Interviewer: A glutamate sits beside a hydrophobic patch on our target, a PglD N-terminal domain-containing protein from Sphingobacteriaceae. The binder is an antibody Fv.

The target sequence: MLYIYGATAHAKVAVETAEELKLDIAGLIDKSLLITDVFDYPVELHQEINQEEDMVFLAILDSGLRQRIVSENCFWKYCSLIHPKAHVSKRADIGKGTLILPGASIAPDVQIGNHCVIGSNAVIASNTIVEDFVTIGPNSSIGSNVLIGSGSEISANIHISAEETIEKNSYIMSVQ

The starting design: VH: EVKLLESGPGLVAPSESLSITCTISGFSLTDYRDSWIRQPPGKGLEWLGVIFNERIKQFNSLFKSRLSITRDNSKSQVFLEMDSLQTDDTAMYYCAKSEIGVDLAYWGQGTSVTVSS VL: EIVMTQSPKFMSTSIGDRVNITCKATQNLEDAATWYQQKPGQSPQALIFLASFRLTGVPARFTGSGSGTDFTLTINNVKSEDLADYFCLQTNQFKKTFGSGTKLEIK

Modelled complex:
Amino acid sequence: MLYIYGATAHAKVAVETAEELKLDIAGLIDKSLLITDVFDYPVELHQEINQEEDMVFLAILDSGLRQRIVSENCFWKYCSLIHPKAHVSKRADIGKGTLILPGASIAPDVQIGNHCVIGSNAVIASNTIVEDFVTIGPNSSIGSNVLIGSGSEISANIHISAEETIEKNSYIMSVQ
Amino acid sequence: EVKLLESGPGLVAPSESLSITCTISGFSLTDYRDSWIRQPPGKGLEWLGVIFNERIKQFNSLFKSRLSITRDNSKSQVFLEMDSLQTDDTAMYYCAKSEIGVDLAYWGQGTSVTVSS
Amino acid sequence: EIVMTQSPKFMSTSIGDRVNITCKATQNLEDAATWYQQKPGQSPQALIFLASFRLTGVPARFTGSGSGTDFTLTINNVKSEDLADYFCLQTNQFKKTFGSGTKLEIK
Repeated sequence: MLYIYGATAHAKVAVETAEELKLDIAGLIDKSLLITDVFDYPVELHQEINQEEDMVFLAILDSGLRQRIVSENCFWKYCSLIHPKAHVSKRADIGKGTLILPGASIAPDVQIGNHCVIGSNAVIASNTIVEDFVTIGPNSSIGSNVLIGSGSEISANIHISAEETIEKNSYIMSVQ
Repeated sequence: EVKLLESGPGLVAPSESLSITCTISGFSLTDYRDSWIRQPPGKGLEWLGVIFNERIKQFNSLFKSRLSITRDNSKSQVFLEMDSLQTDDTAMYYCAKSEIGVDLAYWGQGTSVTVSS
Repeated sequence: EIVMTQSPKFMSTSIGDRVNITCKATQNLEDAATWYQQKPGQSPQALIFLASFRLTGVPARFTGSGSGTDFTLTINNVKSEDLADYFCLQTNQFKKTFGSGTKLEIK
């Protein structure tokens, strides 16, 4: 059974993606109990996860919080949610716990790590490496042969040139 | 169990090139990084560089112009090449592989390289 | 480039003592520091990663602490097999930097 961890606005995106994939969602888990359901799925404060039979997806947009939750729950089985309208090369490698949103385009020989978020219409060009816990915002374009270090956050509408290196825990934002 | 074994020339003349091979076994690791480190006699460790894939590499700035790191995944081998050797390039040369969350988790035994006329 | 300033360079101690080895970084690493032990004639072996987590098989008498720019490796109840060189490594950047090392001798 699939459990969605977190009941924020980001969880709605995760739930819809899982539904498009025709996955059976058992429910959501949230420690705050401020929201009791998401699209009529129950939200529970405490849910025991069967480490052999259950899958988890973290609907947590903050990279640092995702890292902490995974470190506290390292024996959970995490699944990726790749939207059917994302264009992912069969020669790309996608880690576990990663969300890829509609219209994203992932080129050949791209490696995307665990627990990443690839925003709607984001483009990742060939041979680029995206390490664990990276968030790439909507409409961002990542050039070829880029290295994005773990925990980094690229906001919406950012262009990263080919061959660039983004160090771990970097925050790349456009000035509006 | 990940095991690494360095194989190098032992003795090299000044101004010549160094070529060292690291053979890696135990492929259950998911980390794509293969690194090179050296240790001059009686001194500390010097990080030389890392290869992520054929196009993405990082090098110590002091050695960047003289270093080349390549990999042959079909043979499970990583190669270090260094040009224009001098006597102060005499060192033990190690390859190392990272594990998830742990940089440079597995080290080879090292291979000794002496640069002497 | 991040510089790791390690101290002391040399320490002579007795079995059963408590030893502290420090590293200072030139910039905030958060918890991105790793400690290595290198016994005579051997390659380095990782002891502590992410400042404070012991690798499997590392005795509990080895502890790591610190964050930001200041990191400490503590060896409680030193044993004869702890005779080694100890190194810190910053792992905050892809270009890694080692501390200069600490030689620990047992009286």

Designer: Every structure and outcome here comes from computation, not from laboratory measurement. Numbering runs sequentially along each chain. Residues marked heavy-chain or light-chain are the binder's; the rest, like that glutamate, Glu131, are the target's.

Interviewer: With heavy-chain R33K and light-chain L29I, would the binder hold on more firmly?

Designer: No, it is predicted to hold about as firmly as before. Heavy-chain Arg33 only grazes Glu131, whereas lysine forms a salt bridge with it, to no evident net gain. Neither residue at light-chain 29 makes steady contact. The starting design remains our reference, the best so far.

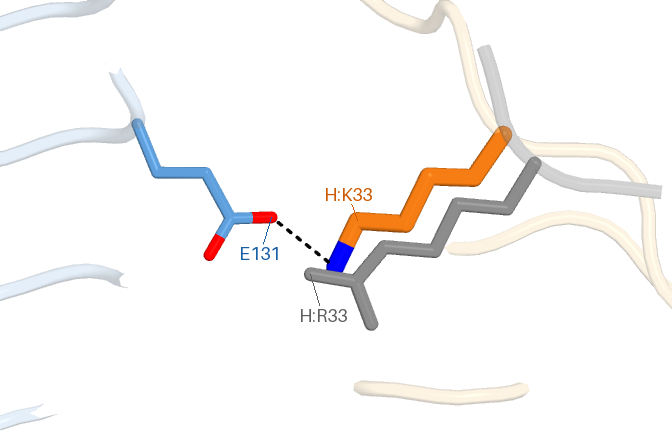
Heavy-chain R33K beside Glu131, with the old side chain gray, the new one orange and the target blue. Each close-up shows one of several predicted models, with close polar atoms joined by dashes; only those that persist from model to model count as bonds in the text.

Interviewer: True or false: heavy-chain R33K with heavy-chain F52Y would favor binding.

Designer: True, by prediction. Heavy-chain Phe52 rests against Ile129 and Leu147. Tyrosine keeps that packing, extends it to Glu131 and hydrogen-bonds there too. The lysine again pairs with Glu131, though close to the positive Lys168. Elsewhere, heavy-chain Ile100 gains contact with Asn114 and Phe133, while some hydrogen bonds disappear. Tyrosine plausibly suits this border between greasy and charged surface, but it is never tried alone. Both substitutions enter the reference.

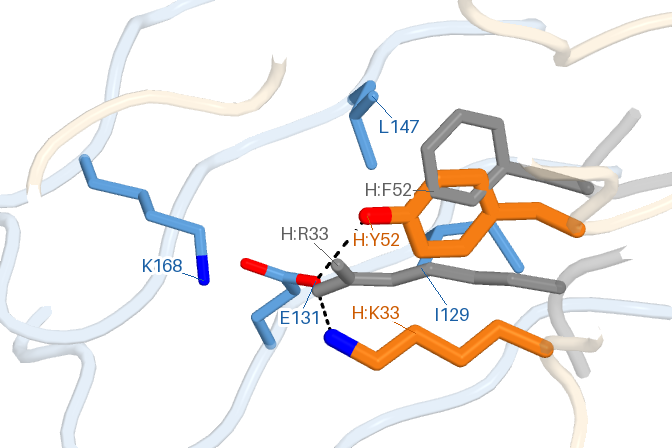
Heavy-chain F52Y and R33K with Ile129, Glu131, Leu147 and Lys168.

Interviewer: Say what heavy-chain Y52A and D103E do to the interaction.

Designer: They are predicted to loosen it greatly. Alanine lacks the ring that covers Ile129 and Leu147, and glutamate lengthens heavy-chain Asp103, a salt-bridge partner of Lys168. Either could matter, but this candidate has no reliable pose to inspect. Neither substitution stays.

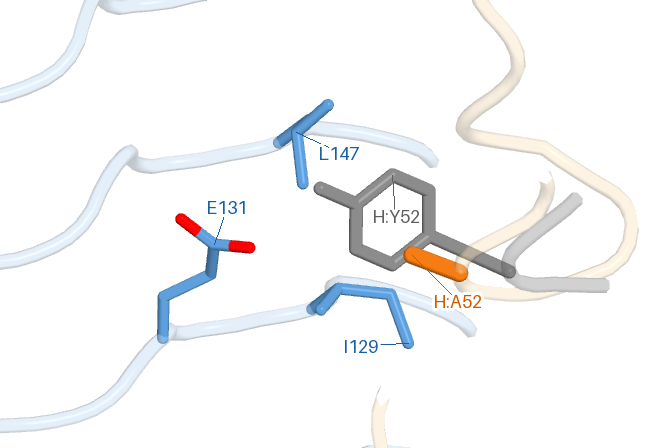
Heavy-chain Y52A laid onto the earlier design's pose, near Ile129, Glu131 and Leu147.

Interviewer: Compare the candidate carrying heavy-chain Y32Q and light-chain T91F with the reference: which binds more tightly?

Designer: Neither; they look equivalent in the predictions. Heavy-chain Tyr32 lies against Gln111 and Ile129. Glutamine gives up Ile129 but hydrogen-bonds to Asp93 and Gln111, perhaps an even trade. At light-chain 91, phenylalanine merely brushes Lys168, as threonine does. The reference stands.

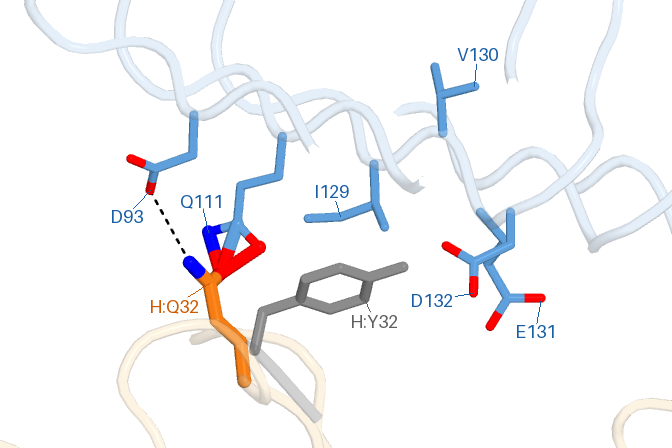
Heavy-chain Y32Q with Asp93, Gln111 and Ile129.

Interviewer: So if I introduce heavy-chain Y52L and R55N with light-chain L50Y, does binding go down?

Designer: Yes, predicted binding drops. Leucine at heavy-chain 52 still covers Ile129 and Leu147, but its side chain cannot hydrogen-bond to Glu131. Heavy-chain 55 exchanges a salt bridge with Glu163 for contact with Asn127, and light-chain 50 loses its hold on Gln67. Hydrogen bonds regained elsewhere apparently fail to compensate, and none of these is kept.

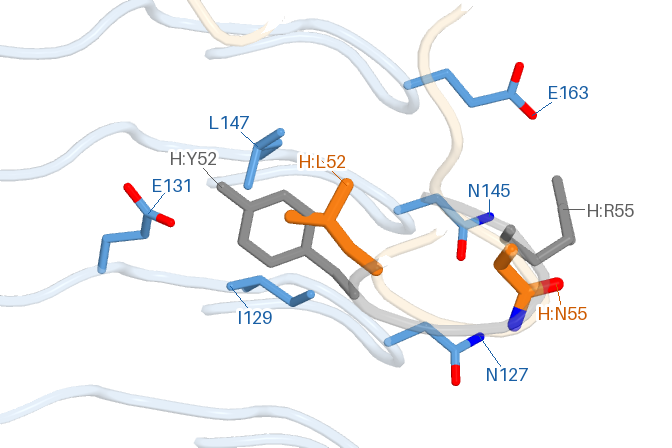
Heavy-chain Y52L and R55N with Asn127, Ile129, Glu131, Leu147 and Glu163.

Interviewer: What's the verdict on light-chain D31I, F53M and F94Y?

Designer: Unfavorable: much weaker predicted binding. In the reference, light-chain Asp31 pairs with Arg68, light-chain Phe53 lies on helical Ser71 and Glu72, and light-chain Phe94 nestles among Leu147, Gly149, Thr165, Glu167 and Lys168. Isoleucine cannot supply that salt bridge, but the candidate cannot be placed with confidence, so the cause stays open. It is set aside.

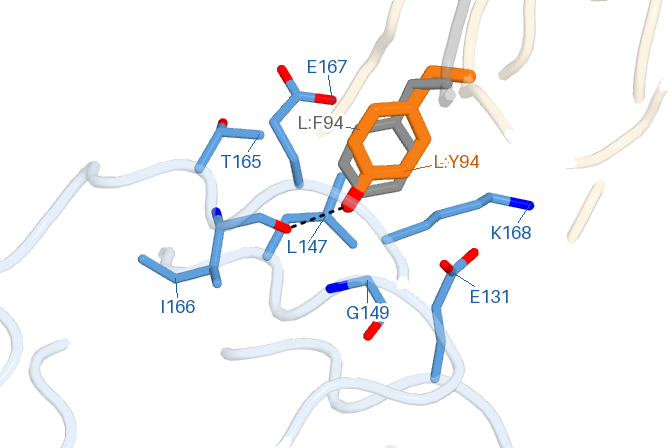
Light-chain F94Y with Glu131, Leu147, Gly149, Thr165 and Glu167.

Interviewer: Would heavy-chain D103G with light-chain T56A give a firmer hold?

Designer: No, the computed hold is far weaker, with no trustworthy pose. Glycine removes the carboxylate that pairs with Lys168, while light-chain Thr56 hardly reaches Phe75 to begin with. The lost charge is a plausible cause, though it is not isolated. The reference is unchanged.

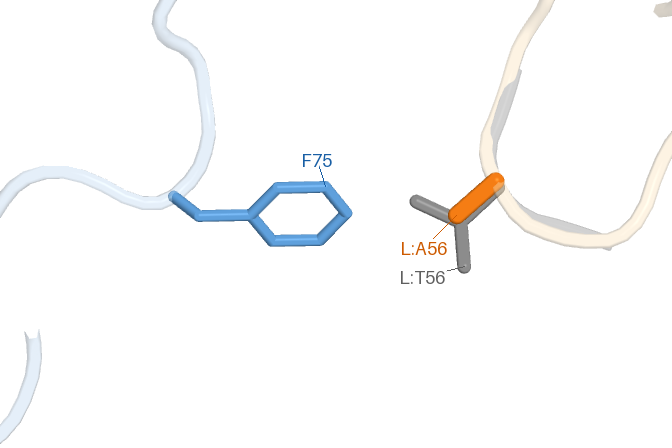
Light-chain T56A laid onto the earlier design's pose, beside Phe75.

Interviewer: True or false: relative to the reference, light-chain S52D and T56L would favor binding.

Designer: True, as modelled. Light-chain Ser52 has no steady partner, but aspartate forms a salt bridge with Arg68, and light-chain Phe53 now leans on that arginine too. At light-chain 56, a faint touch on Phe75 gives way to no consistent contact. The contacts suggest that Arg68 welcomes another acid, although the gain belongs to the pair. Both carry forward.

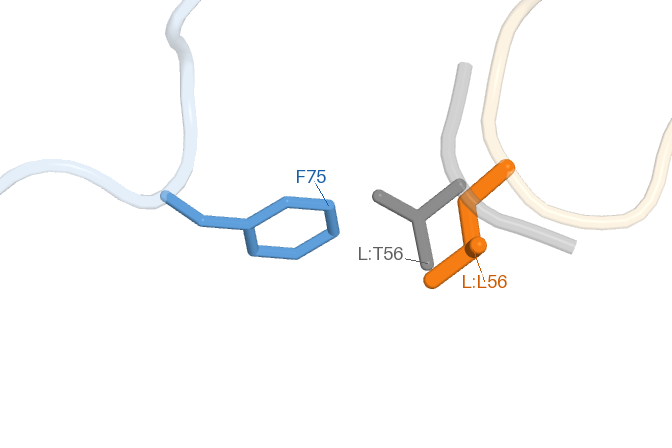
Light-chain T56L with Phe75.

Interviewer: What do heavy-chain Y52I and light-chain K96E do to the interaction?

Designer: They loosen it sharply in the prediction. Isoleucine lacks the ring and hydroxyl that heavy-chain Tyr52 offers Glu131 and its hydrophobic neighbors. Light-chain Lys96 sits near Lys168, so reversing its charge might seem helpful, but no dependable pose emerges to show any such pairing. Both are discarded.

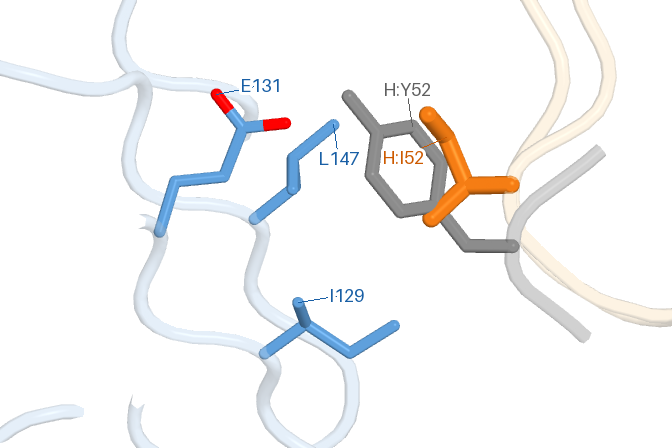
Heavy-chain Y52I with Ile129, Glu131 and Leu147.

Interviewer: Which binds more tightly, the reference or a candidate with heavy-chain I56R and light-chain D52N?

Designer: The reference does, by a wide predicted margin, so it stays. Heavy-chain Ile56 touches Ile129, Asn145 and Leu147. Arginine loses Asn145 and gains a hydrogen bond to Thr165. Asparagine at light-chain 52 reduces the Arg68 salt bridge to a glancing contact. Putting charge on a hydrophobic patch and removing it beside Arg68 could each be costly.

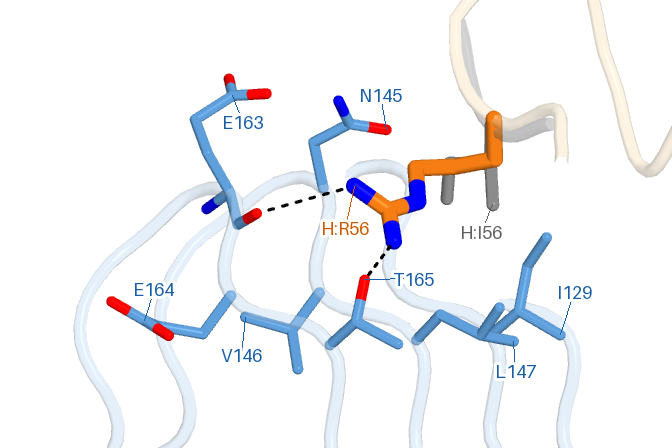
Heavy-chain I56R with Ile129, Asn145, Leu147 and Thr165.

Interviewer: If I introduce light-chain N92H and F94I, does binding go down?

Designer: No, it is expected to hold steady. Histidine keeps the asparagine's hydrogen bonding to Asn169, adding packing and a backbone bond. Isoleucine loses the ring's contacts with Gly149 and Thr165 but retains Leu147, Glu167 and Lys168, including the backbone bond to Glu167. Gains and losses may cancel. Neither is adopted.

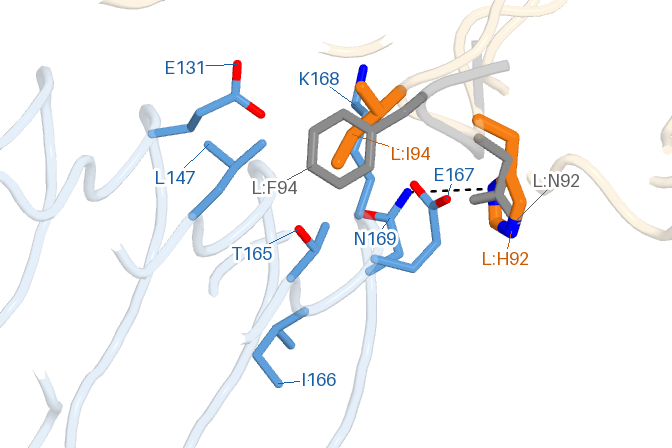
Light-chain F94I and N92H with Leu147, Glu167, Lys168 and Asn169.

Interviewer: What's the binding verdict on light-chain F94Y with K96N?

Designer: Unfavorable: far weaker computed binding. Tyrosine keeps much of the phenylalanine's packing and adds hydrogen bonds to Glu131 and the backbones of Gly149 and Ile166. Asparagine removes the like charge near Lys168 and makes no lasting contact. These contacts don't explain the drop. We keep the reference.

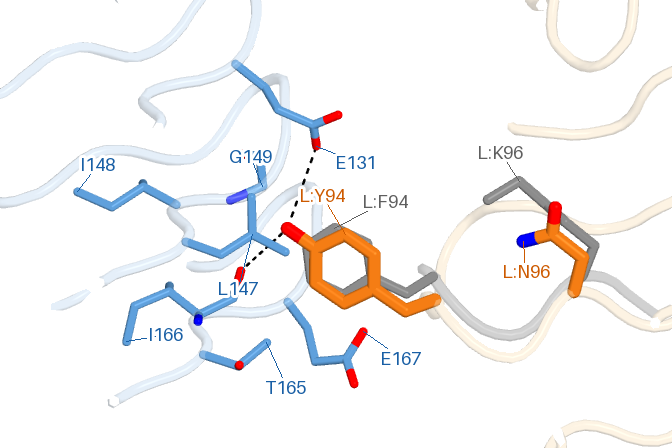
Light-chain F94Y and K96N with Glu131, Leu147, Gly149, Ile166 and Glu167.

Interviewer: Given heavy-chain Q58L and G101N plus light-chain T91D, would the binder hold on more firmly?

Designer: Yes, more firmly, the predictions say. Heavy-chain Gly101 scarcely meets Gln67, whereas asparagine rests on it and hydrogen-bonds to both Gln67 and Ser71. Light-chain 91 goes from brushing Lys168 to forming a salt bridge and a backbone hydrogen bond with it. Heavy-chain 58 still meets Leu147, now with a matching nonpolar side chain. Each could contribute, and all join the reference.

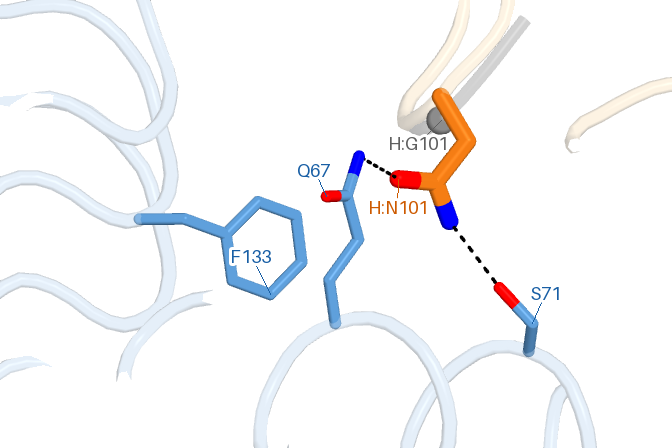
Heavy-chain G101N with Gln67, Ser71 and Phe133.

Interviewer: True or false: heavy-chain L58F with light-chain F53L would favor binding.

Designer: False; the pair is predicted to disfavor it. Phenylalanine at heavy-chain 58 reaches Thr165 as well as Leu147. However, light-chain Phe53 spans Arg68, Ser71 and Glu72, and leucine retains only Arg68. Reduced coverage of the helix may outweigh the added packing, or the new ring may fit poorly. Neither is retained.

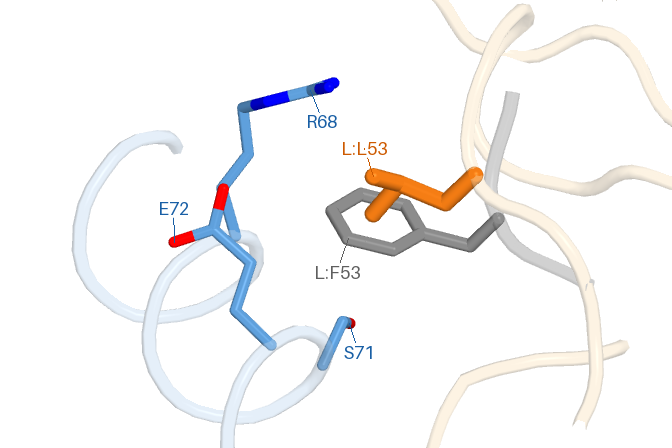
Light-chain F53L with Arg68, Ser71 and Glu72.

Interviewer: Which design comes out best?

Designer: The one with heavy-chain R33K, F52Y, Q58L and G101N and light-chain S52D, T56L and T91D. Its predicted binding is far better than the start's, with a confidently modelled interface in which light-chain Leu56 now rests on Phe75.

Its sequence: VH: EVKLLESGPGLVAPSESLSITCTISGFSLTDYKDSWIRQPPGKGLEWLGVIYNERIKLFNSLFKSRLSITRDNSKSQVFLEMDSLQTDDTAMYYCAKSEINVDLAYWGQGTSVTVSS VL: EIVMTQSPKFMSTSIGDRVNITCKATQNLEDAATWYQQKPGQSPQALIFLADFRLLGVPARFTGSGSGTDFTLTINNVKSEDLADYFCLQDNQFKKTFGSGTKLEIK

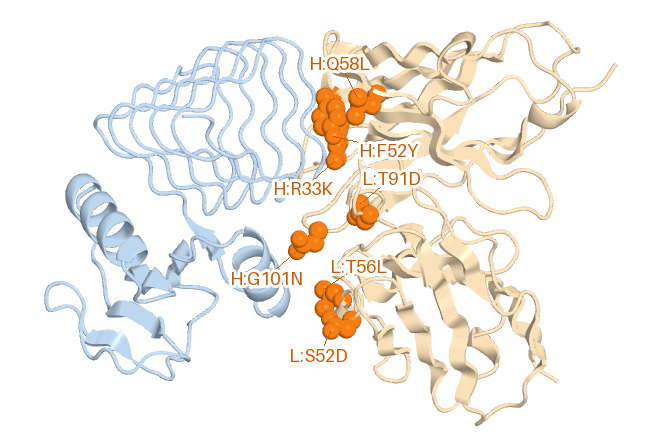
The whole final complex, with the target pale blue, the binder pale orange and side chains that differ from the start as orange spheres.

Interviewer: What does this target want from a binder?

Designer: The predictions favor covering the Ile129 and Leu147 patch with tyrosine at heavy-chain 52, which also bonds to Glu131, and nonpolar side chains at heavy-chain 56 and 58 and light-chain 94. They favor aspartates facing the target's positive charges: light-chain 31 and 52 at Arg68, heavy-chain 103 and light-chain 91 at Lys168. Along the helix, they favor an amide at heavy-chain 101 and an aromatic ring at light-chain 53.

Candidates fare worse when they replace heavy-chain Tyr52 with an aliphatic residue, disturb those salt bridges, put arginine at heavy-chain 56 or tyrosine at light-chain 94, or replace light-chain Phe53 or Lys96. Because the substitutions come in groups, each of these preferences remains an inference.